Engineer: The target is PhoP, an OmpR-family response regulator from Spirochaetales, with this sequence: MDEKEIIMVVEDSESLNNFIAKNLIEQGFEVIQCFNAKDAYRKLSKNFISLVILDLNLGDDIGGMRVLHSIRLQDKILPVMIVSSINTDKSKVEGFREGCDDYITKPFYIEELILRIKRMLEKSSLIGFNKNTVETLYTNGIFELDLDSLTVCKNGKKIPMRKKQFDMMLYFIRNSNKILPFEAIYQNVWNEPIPDEKTLESNIYVNIRTLRNLIEDDKKNPRHIVSVSKCGYIFVPE

The starting design is an 81-residue minibinder: MNEDDKIAVKFQEELAAEMKEFIEDFKDKGKYTKEEAIQFLYKFDYHLIQILALVDDEEIEDAIDEEAEELANELIKLIKQ

Here is the predicted structure of the unmutated complex.
Amino acid sequence: MDEKEIIMVVEDSESLNNFIAKNLIEQGFEVIQCFNAKDAYRKLSKNFISLVILDLNLGDDIGGMRVLHSIRLQDKILPVMIVSSINTDKSKVEGFREGCDDYITKPFYIEELILRIKRMLEKSSLIGFNKNTVETLYTNGIFELDLDSLTVCKNGKKIPMRKKQFDMMLYFIRNSNKILPFEAIYQNVWNEPIPDEKTLESNIYVNIRTLRNLIEDDKKNPRHIVSVSKCGYIFVPE
Amino acid sequence: MNEDDKIAVKFQEELAAEMKEFIEDFKDKGKYTKEEAIQFLYKFDYHLIQILALVDDEEIEDAIDEEAEELANELIKLIKQ
């Protein structure tokens, strides 16, 4: 379970981008470098990202806010650190309203940036405190799923998952001990029309295999995600 | 070209057509505010990311990015006027 955290750096200054990336790599992080909004959109579409460092000024006056908005439309909890030369209370408030988690102004000490990033990553692993936290926690058997943090725990131990696996776990936890046909799983997890039978079977097979690798004690003898011959699966939470 | 690439191209054609129509409507003074144009641009960005997630072919990805960048820059220039 010892995965390196992946930090995306969005900064149009090549020298500053490289400086931040070099220092993060020295700290043991994996780094994805983006020099413009286009790079950011591509990397967001293809990769799991643990935290984003985002310069509000990407060569035009709304580029940074476009990236921030795009992130928040897709992922409300992904930690975002804003790094900007704008040093006004208005800019800081606007950044928080659009959902960034911290805001630092240039020039900055790289050690301070790293400490803030590490703190943000620690906070993102915690269950949020608000009046609706209980309504966003799904517990069934030994599994716990938190919609606010998008985390899954088995016997209290966090299991890192990509979005697709998390969505599949959510569907399974909500529909425990029921026969779930292949078509139902696809419709509820992909939110797409049912594809042809071959595509349906391959997509389900690949993702079930991935999820079993994450949550089963013995994937050759699965206990939680149990096949029902040619029909689908049953999720057993105990 | 695989099936997901074909779907992505079709969705991109639809998205581009919607942006071109919005740009023409935005040029018609009084129809949309600058804030409405910025909100449209945010929705455009969101849909672009969804389309890019379907694409495996790098040449198709580049073509989609280039068209999207051109259209977004055109709208941004009009917003700044």

Where does it sit?

Analyst: It lies against a mostly helical surface that mixes basic residues, including K38, R42, K46 and R66, with greasier side chains such as Y41, I62 and L73. The binder's second helix runs across this surface, and its third helix brings acidic residues toward the target's K38 and R42. Nothing here comes from an assay: the structures and all effects on binding are a model's predictions.

Engineer: What happens with D to N at position 45 and E to D at position 69?

Analyst: That variant ranks far worse than the starting design, which remains the parent sequence. In the parent, binder D45 on the second helix hydrogen-bonds to target Y41 and forms a salt bridge with target R66, packing against both. Binder E69 on the third helix pairs with target K38. The variant has no reliable pose, so its contacts cannot be read. Asparagine removes a charge and aspartate shortens a reach, and this pair alone cannot tell us which matters.

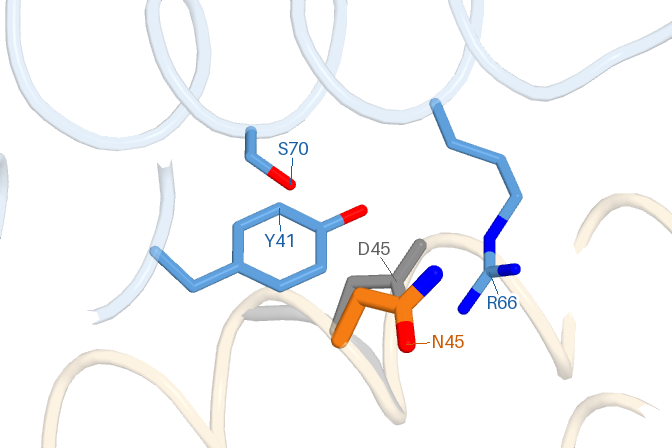
D to N at position 45 is laid onto the parent's pose near target Y41, R66 and S70, with the old side chain gray, the new one orange and target residues blue. Each close-up shows one of several predicted models, with close polar atoms joined by dashes; some don't hold up in repeat predictions, and the text doesn't count them.

Engineer: And D to Q at position 45, with E to R at position 61?

Analyst: This scores far below the parent sequence and is dropped. Again the model cannot place the binder with confidence. Glutamine cannot make the salt bridge to target R66, and position 61 on the third helix now offers a positive charge where glutamate paired with target R42. Either change could plausibly unsettle binding to such a basic surface.

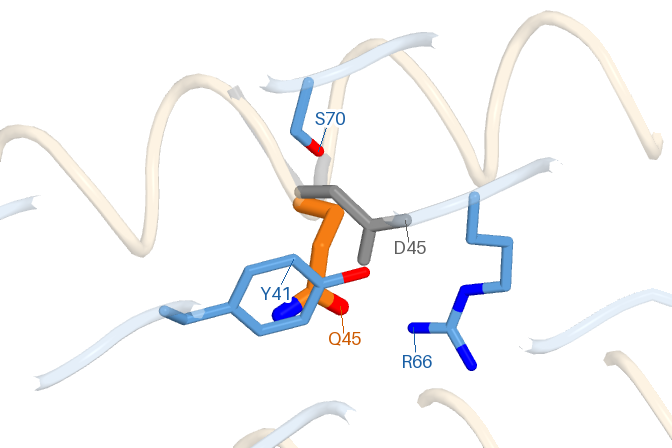
D to Q at position 45 is laid onto the parent's pose beside target Y41, R66 and S70.

Engineer: What about Q to M at position 12?

Analyst: It ranks about level, so the parent sequence stays. Neither side chain at this first-helix position keeps a contact with the target. A salt bridge appears elsewhere, between binder E61 and target K46, without any evident benefit.

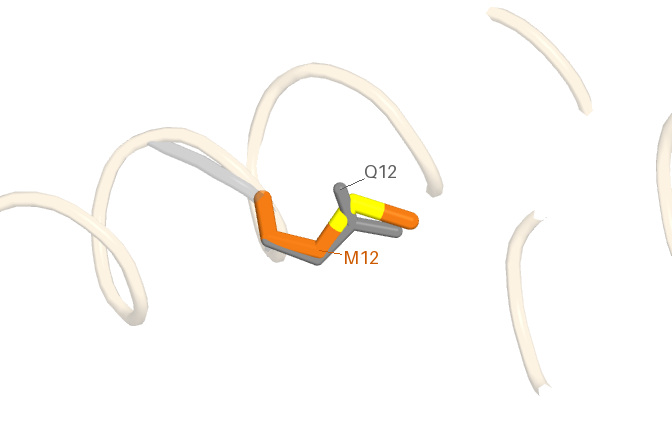
Q to M at position 12 is shown with the old binder laid onto the new pose and no target residue near enough to draw.

Engineer: Suppose we take H to K at position 47 and D to S at position 65.

Analyst: Together they are expected to enhance affinity, and the variant becomes the parent sequence. Position 47, on the second helix, has no lasting target contact before or after. On the third helix, binder D65 lay against target K38 and R42 and formed a salt bridge with R42, whereas serine keeps only the K38 contact. Binder E69 now packs against target K38 and binder I76 against target R66, while binder I49 leaves target Q74.

Binder E61 and D62 already pair with that R42, so a third acid may be unnecessary. That is an inference, and the gain could belong to either swap.

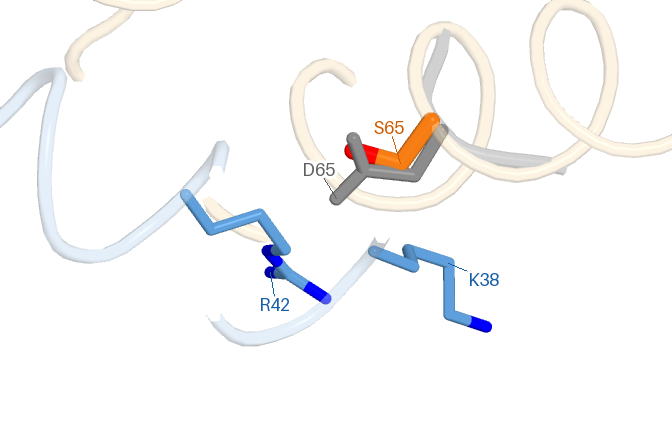
D to S at position 65 is shown near target K38 and R42, with the old binder laid onto the new pose.

Engineer: How does L to I at position 52 fare?

Analyst: It ranks far worse and is not kept. Binder L52, late in the second helix, rests on target Y41 and R42, and its backbone hydrogen-bonds to target K46. Isoleucine keeps that bond and the R42 contact but trades Y41 for target S45. The two side chains are the same size, which points to shape: isoleucine branches next to the backbone, and probably suits both this spot and the helix less well.

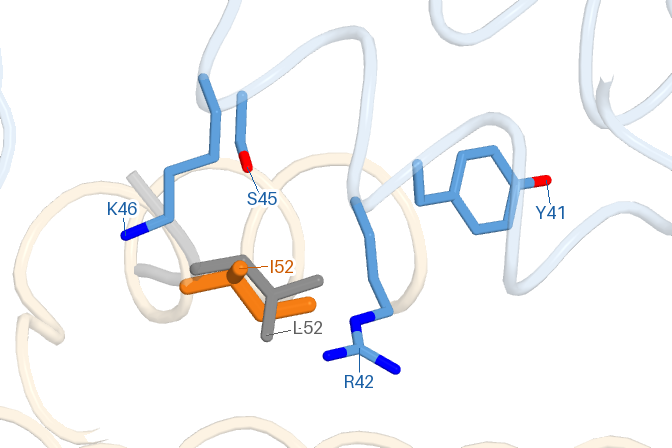
L to I at position 52 is shown among target Y41, R42, S45 and K46.

Engineer: And I to V at position 7?

Analyst: The predicted affinity is essentially unchanged, and the parent sequence keeps isoleucine. Both residues pack from the first helix against target Y205, so the extra carbon seems to add little.

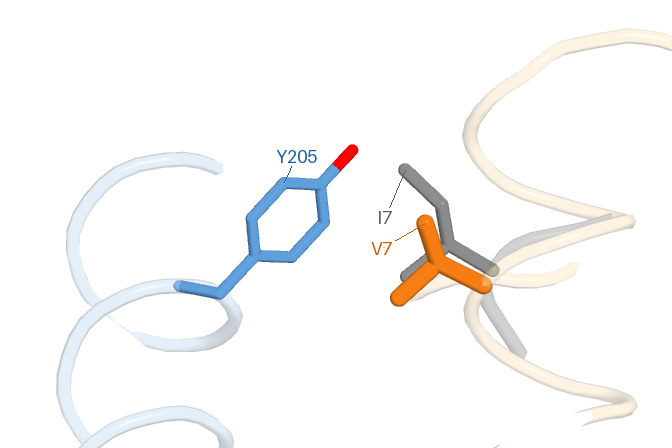
I to V at position 7 is shown beside target Y205.

Engineer: What does E to D at position 66 do?

Analyst: This variant scores above the parent sequence and replaces it. Binder E66, on the third helix, only grazed target K38, but aspartate forms a salt bridge with it. Binder S65 also gains a contact with target R42. The charge is the same, so the shorter side chain probably holds its carboxylate in a better place for the lysine.

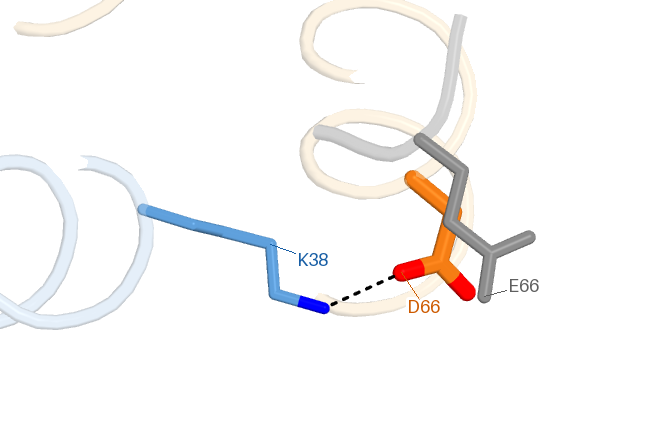
E to D at position 66 is shown beside target K38.

Engineer: What about I to L at position 38, along with E to D at position 69?

Analyst: The pair ranks better, and both swaps carry forward. On the second helix, binder I38 had no stable target contact, while leucine reaches target I62, a natural hydrophobic partner. At position 69, aspartate still lies against target K38 but gives up the salt bridge, perhaps affordably now that binder D66 supplies one.

Neither swap can be credited alone. Still, aspartate at 69 is tolerated here, which turns suspicion for its earlier poor showing toward the accompanying D to N at position 45, though the background differs.

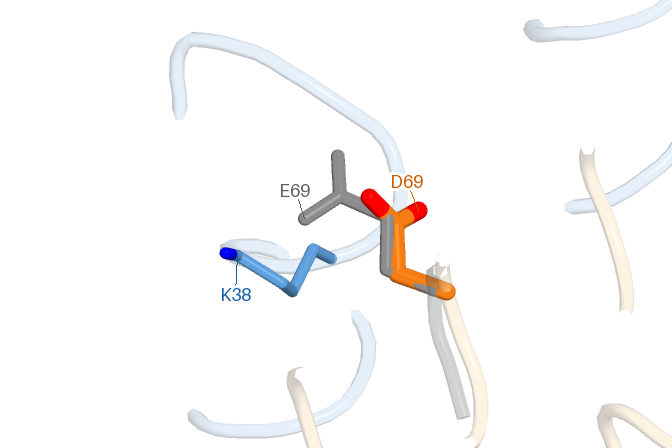
E to D at position 69 is shown beside target K38.

Engineer: How about V to Y at position 55?

Analyst: That is expected to reduce affinity sharply, so valine stays. This loop residue hydrogen-bonds to target K46 through its backbone, and tyrosine does the same without adding a contact. Binder E61 gains a salt bridge to that lysine, but binder D4 loses its bridge to target R209, and binder L38 and D69 come away from target I62 and K38. The bulkier side chain may shift how the whole binder sits.

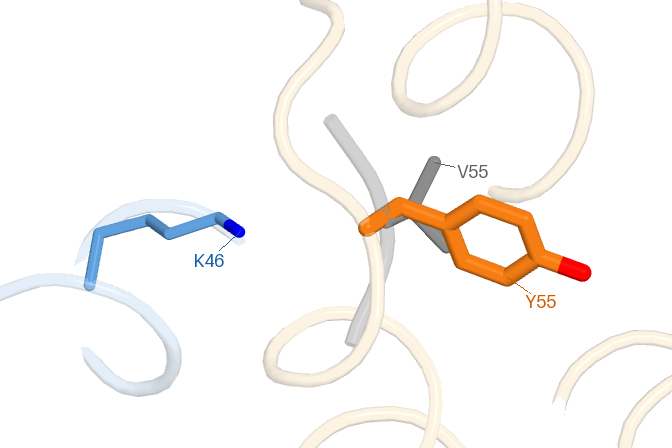
V to Y at position 55 is shown beside target K46.

Engineer: And D to G at position 69 with A to W at position 72?

Analyst: The variant falls far below the parent sequence in score and is set aside. Both positions are on the third helix. Glycine loses the contact with target K38, while tryptophan, replacing an alanine that only brushed target R66, presses against target K38, Y41 and R66. Meanwhile binder L41 and I76 lose target R66, and binder S65 loses target R42. The large ring may displace its neighbors, and glycine may weaken the helix; the two effects cannot be separated.

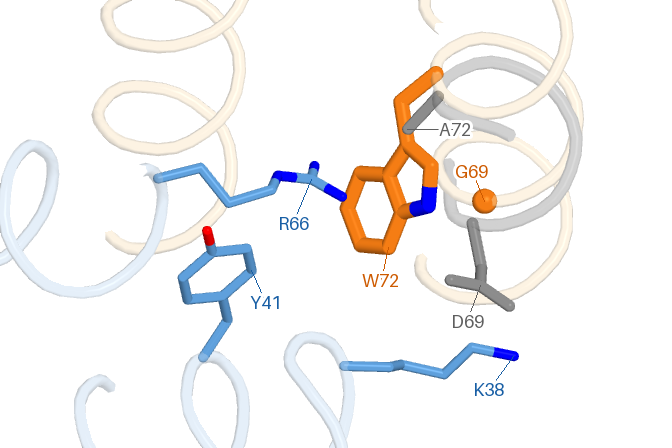
A to W at position 72 and D to G at position 69 are shown with target K38, Y41 and R66.

Engineer: What comes of Q to L at position 50 and K to Y at position 80?

Analyst: They rank worse, leaving the parent sequence in place. Leucine on the second helix touches target V206 just as glutamine did. Near the end of the third helix, binder K80 met target I62 and formed a salt bridge with target D60, and tyrosine retains only I62. Elsewhere, binder E14 gains a bridge to target K198 and binder S65 loses target K38. Removing the positive charge beside an acidic loop is a plausible cost, but leucine may contribute too.

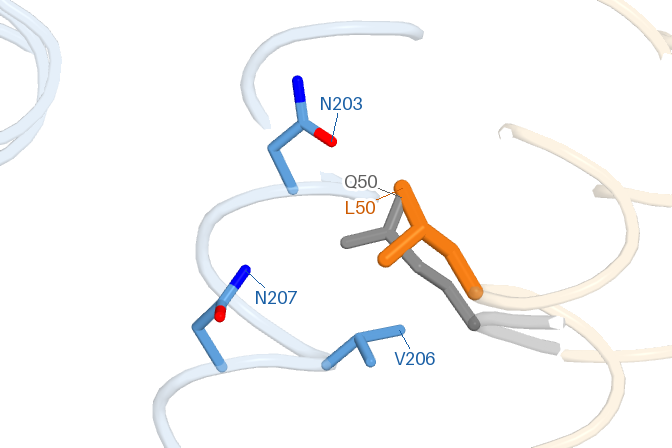
Q to L at position 50 is shown with target N203, V206 and N207.

Engineer: Take L to W at position 41 with Y to S at position 42.

Analyst: A large reduction in affinity is expected, and neither swap is kept. In the parent sequence, both second-helix residues pack against target R66, and binder Y42 also meets target H69. The variant yields no dependable pose. Tryptophan could crowd the arginine while serine removes a broad packing surface, but which does the harm is unresolved.

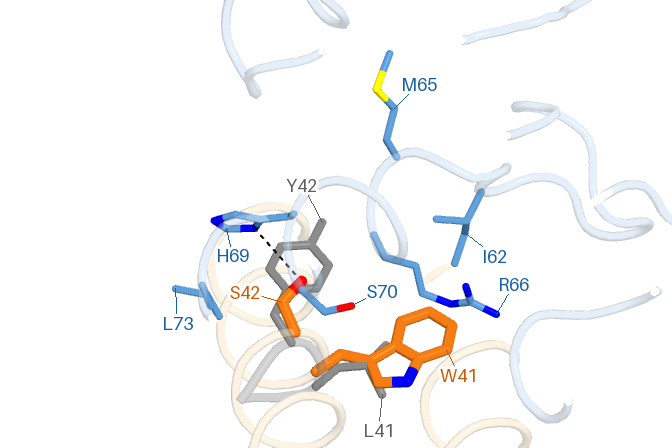
Y to S at position 42 and L to W at position 41 are shown with target I62, M65, R66, H69, S70 and L73.

Engineer: And K to R at position 80?

Analyst: The two score about the same, so lysine remains. Arginine still packs against target I62 and moves the salt bridge from target D60 to D61. Either basic side chain seems able to find a partner in that loop.

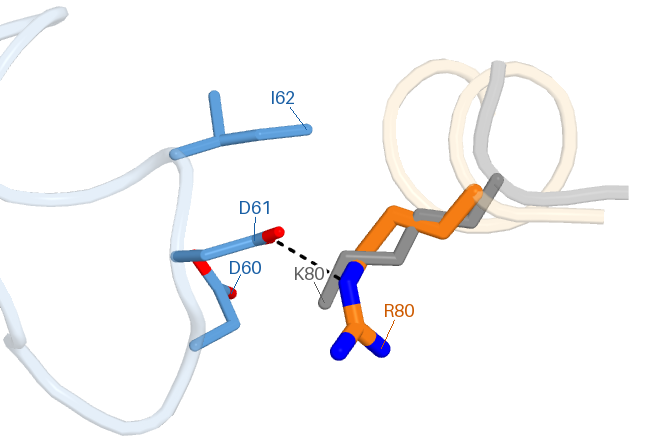
K to R at position 80 is shown with target D60, D61 and I62.

Engineer: What about Q to F at position 50?

Analyst: It scores below the parent sequence and is discarded. Phenylalanine keeps the contact with target V206 and adds target Q74 and N207, so counting contacts would not explain the result. Those new neighbors are polar amides, which a greasy ring may cover without satisfying their hydrogen bonds. A preference for a polar residue would also fit the leucine variant here.

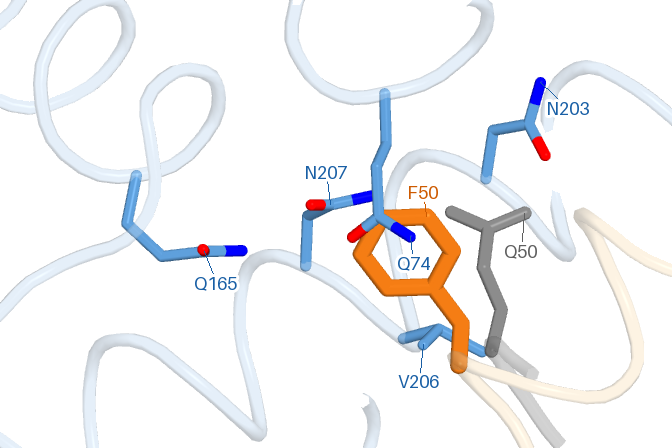
Q to F at position 50 is shown with target Q74, Q165, N203, V206 and N207.

Engineer: How do D to E at position 4 and V to L at position 55 compare?

Analyst: This combination ranks worse, and the parent sequence stands. Binder D4 on the first helix formed a salt bridge with target R209, which glutamate does not maintain. Leucine at 55 preserves the backbone bond to target K46, and binder E61 again pairs with that lysine. Binder I7, F11 and Q50 lose target Y205, S202 and V206 respectively, suggesting that this flank loosens. Tyrosine at 55 also cost the R209 bridge, so the glutamate need not be the cause.

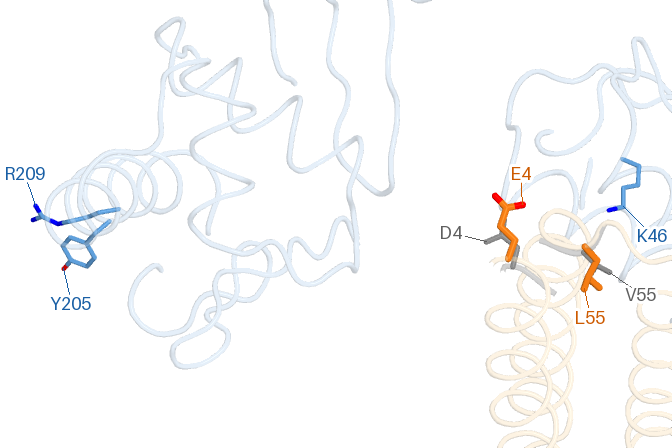
D to E at position 4 and V to L at position 55 are shown with target K46, Y205 and R209.

Engineer: And I to M at position 49?

Analyst: Methionine is expected to reduce affinity greatly, so isoleucine stays. From the second helix, binder I49 packs against target Y41, L44 and S45. Methionine keeps the first two but exchanges S45 for target S70. That modest change does not fully explain so large a drop, though a compact, branched side chain may fill the space better than a long, flexible one.

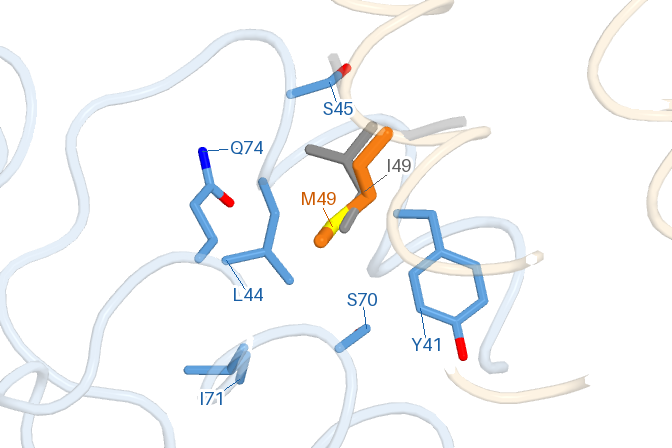
I to M at position 49 is shown with target Y41, L44, S45, S70, I71 and Q74.

Engineer: What happens with D to L at position 45 and L to Q at position 52?

Analyst: The variant ranks far worse and is not adopted. Leucine at 45 lies against target Y41 and R66 but cannot make aspartate's hydrogen bond or salt bridge, and binder L41 loses target R66 too. Glutamine at 52 keeps the contact with target R42 and the backbone bond to target K46, though it is more polar than leucine. Every variant lacking binder D45 fares badly, which suggests the acid matters, but each also carries a second swap.

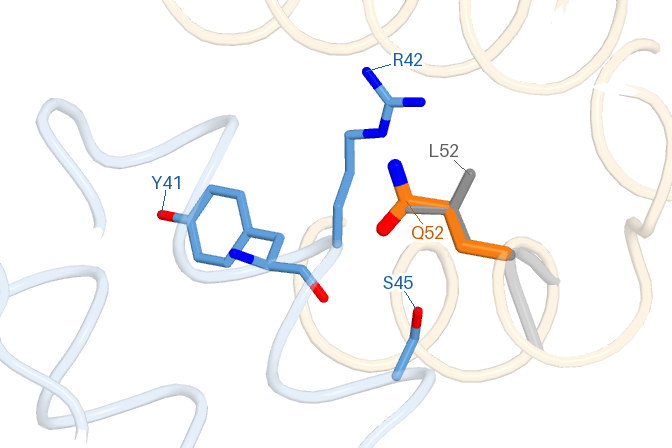
L to Q at position 52 is shown near target Y41, R42 and S45, with the old binder laid onto the new pose.

Engineer: Which design comes out best overall?

Analyst: It is the one with I to L at position 38, H to K at position 47, D to S at position 65, and E to D at positions 66 and 69. It ranks far better than the starting design, and its interface is predicted with confidence. Its sequence is: MNEDDKIAVKFQEELAAEMKEFIEDFKDKGKYTKEEALQFLYKFDYKLIQILALVDDEEIEDAISDEADELANELIKLIKQ

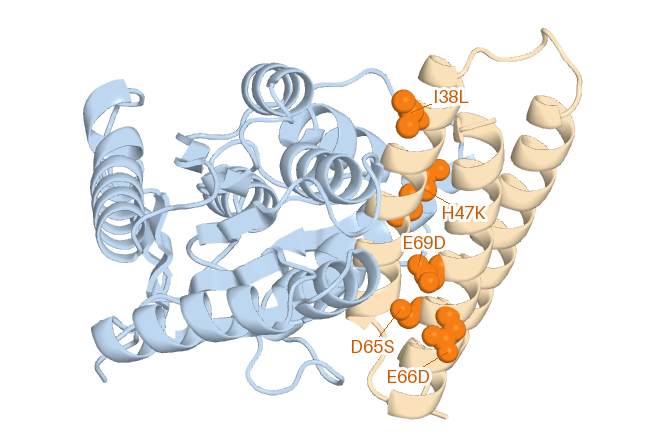
The final complex is shown with the target pale blue, the binder pale orange and the side chains that differ from the start as orange spheres.

Engineer: So what does this target want from a binder?

Analyst: The predictions favor a closely fitted second helix, with binder D45 meeting target Y41 and R66, binder L41 and Y42 packing on that arginine, and isoleucine at 49 and leucine at 52. The evidence for those last two is the most direct, since single swaps to similar residues score far lower.

Around this core, they favor well-placed acids: binder E61 and D62 toward target R42, D66 toward target K38, and D4 toward target R209. Lysine or arginine at 80 suits the target's acidic loop, and isoleucine or valine at 7 serves target Y205. Leucine at 38, lysine at 47, serine at 65 and aspartate at 69 are supported only as parts of pairs.

The predictions argue against greasy replacements for glutamine at 50 and side chains larger than valine at 55. Less certainly, they warn against removing the acid at 45, reversing the charge at 61, placing tryptophan at 41 or 72, or putting glycine at 69. On this surface, they reward the shape and placement of a side chain more than added bulk.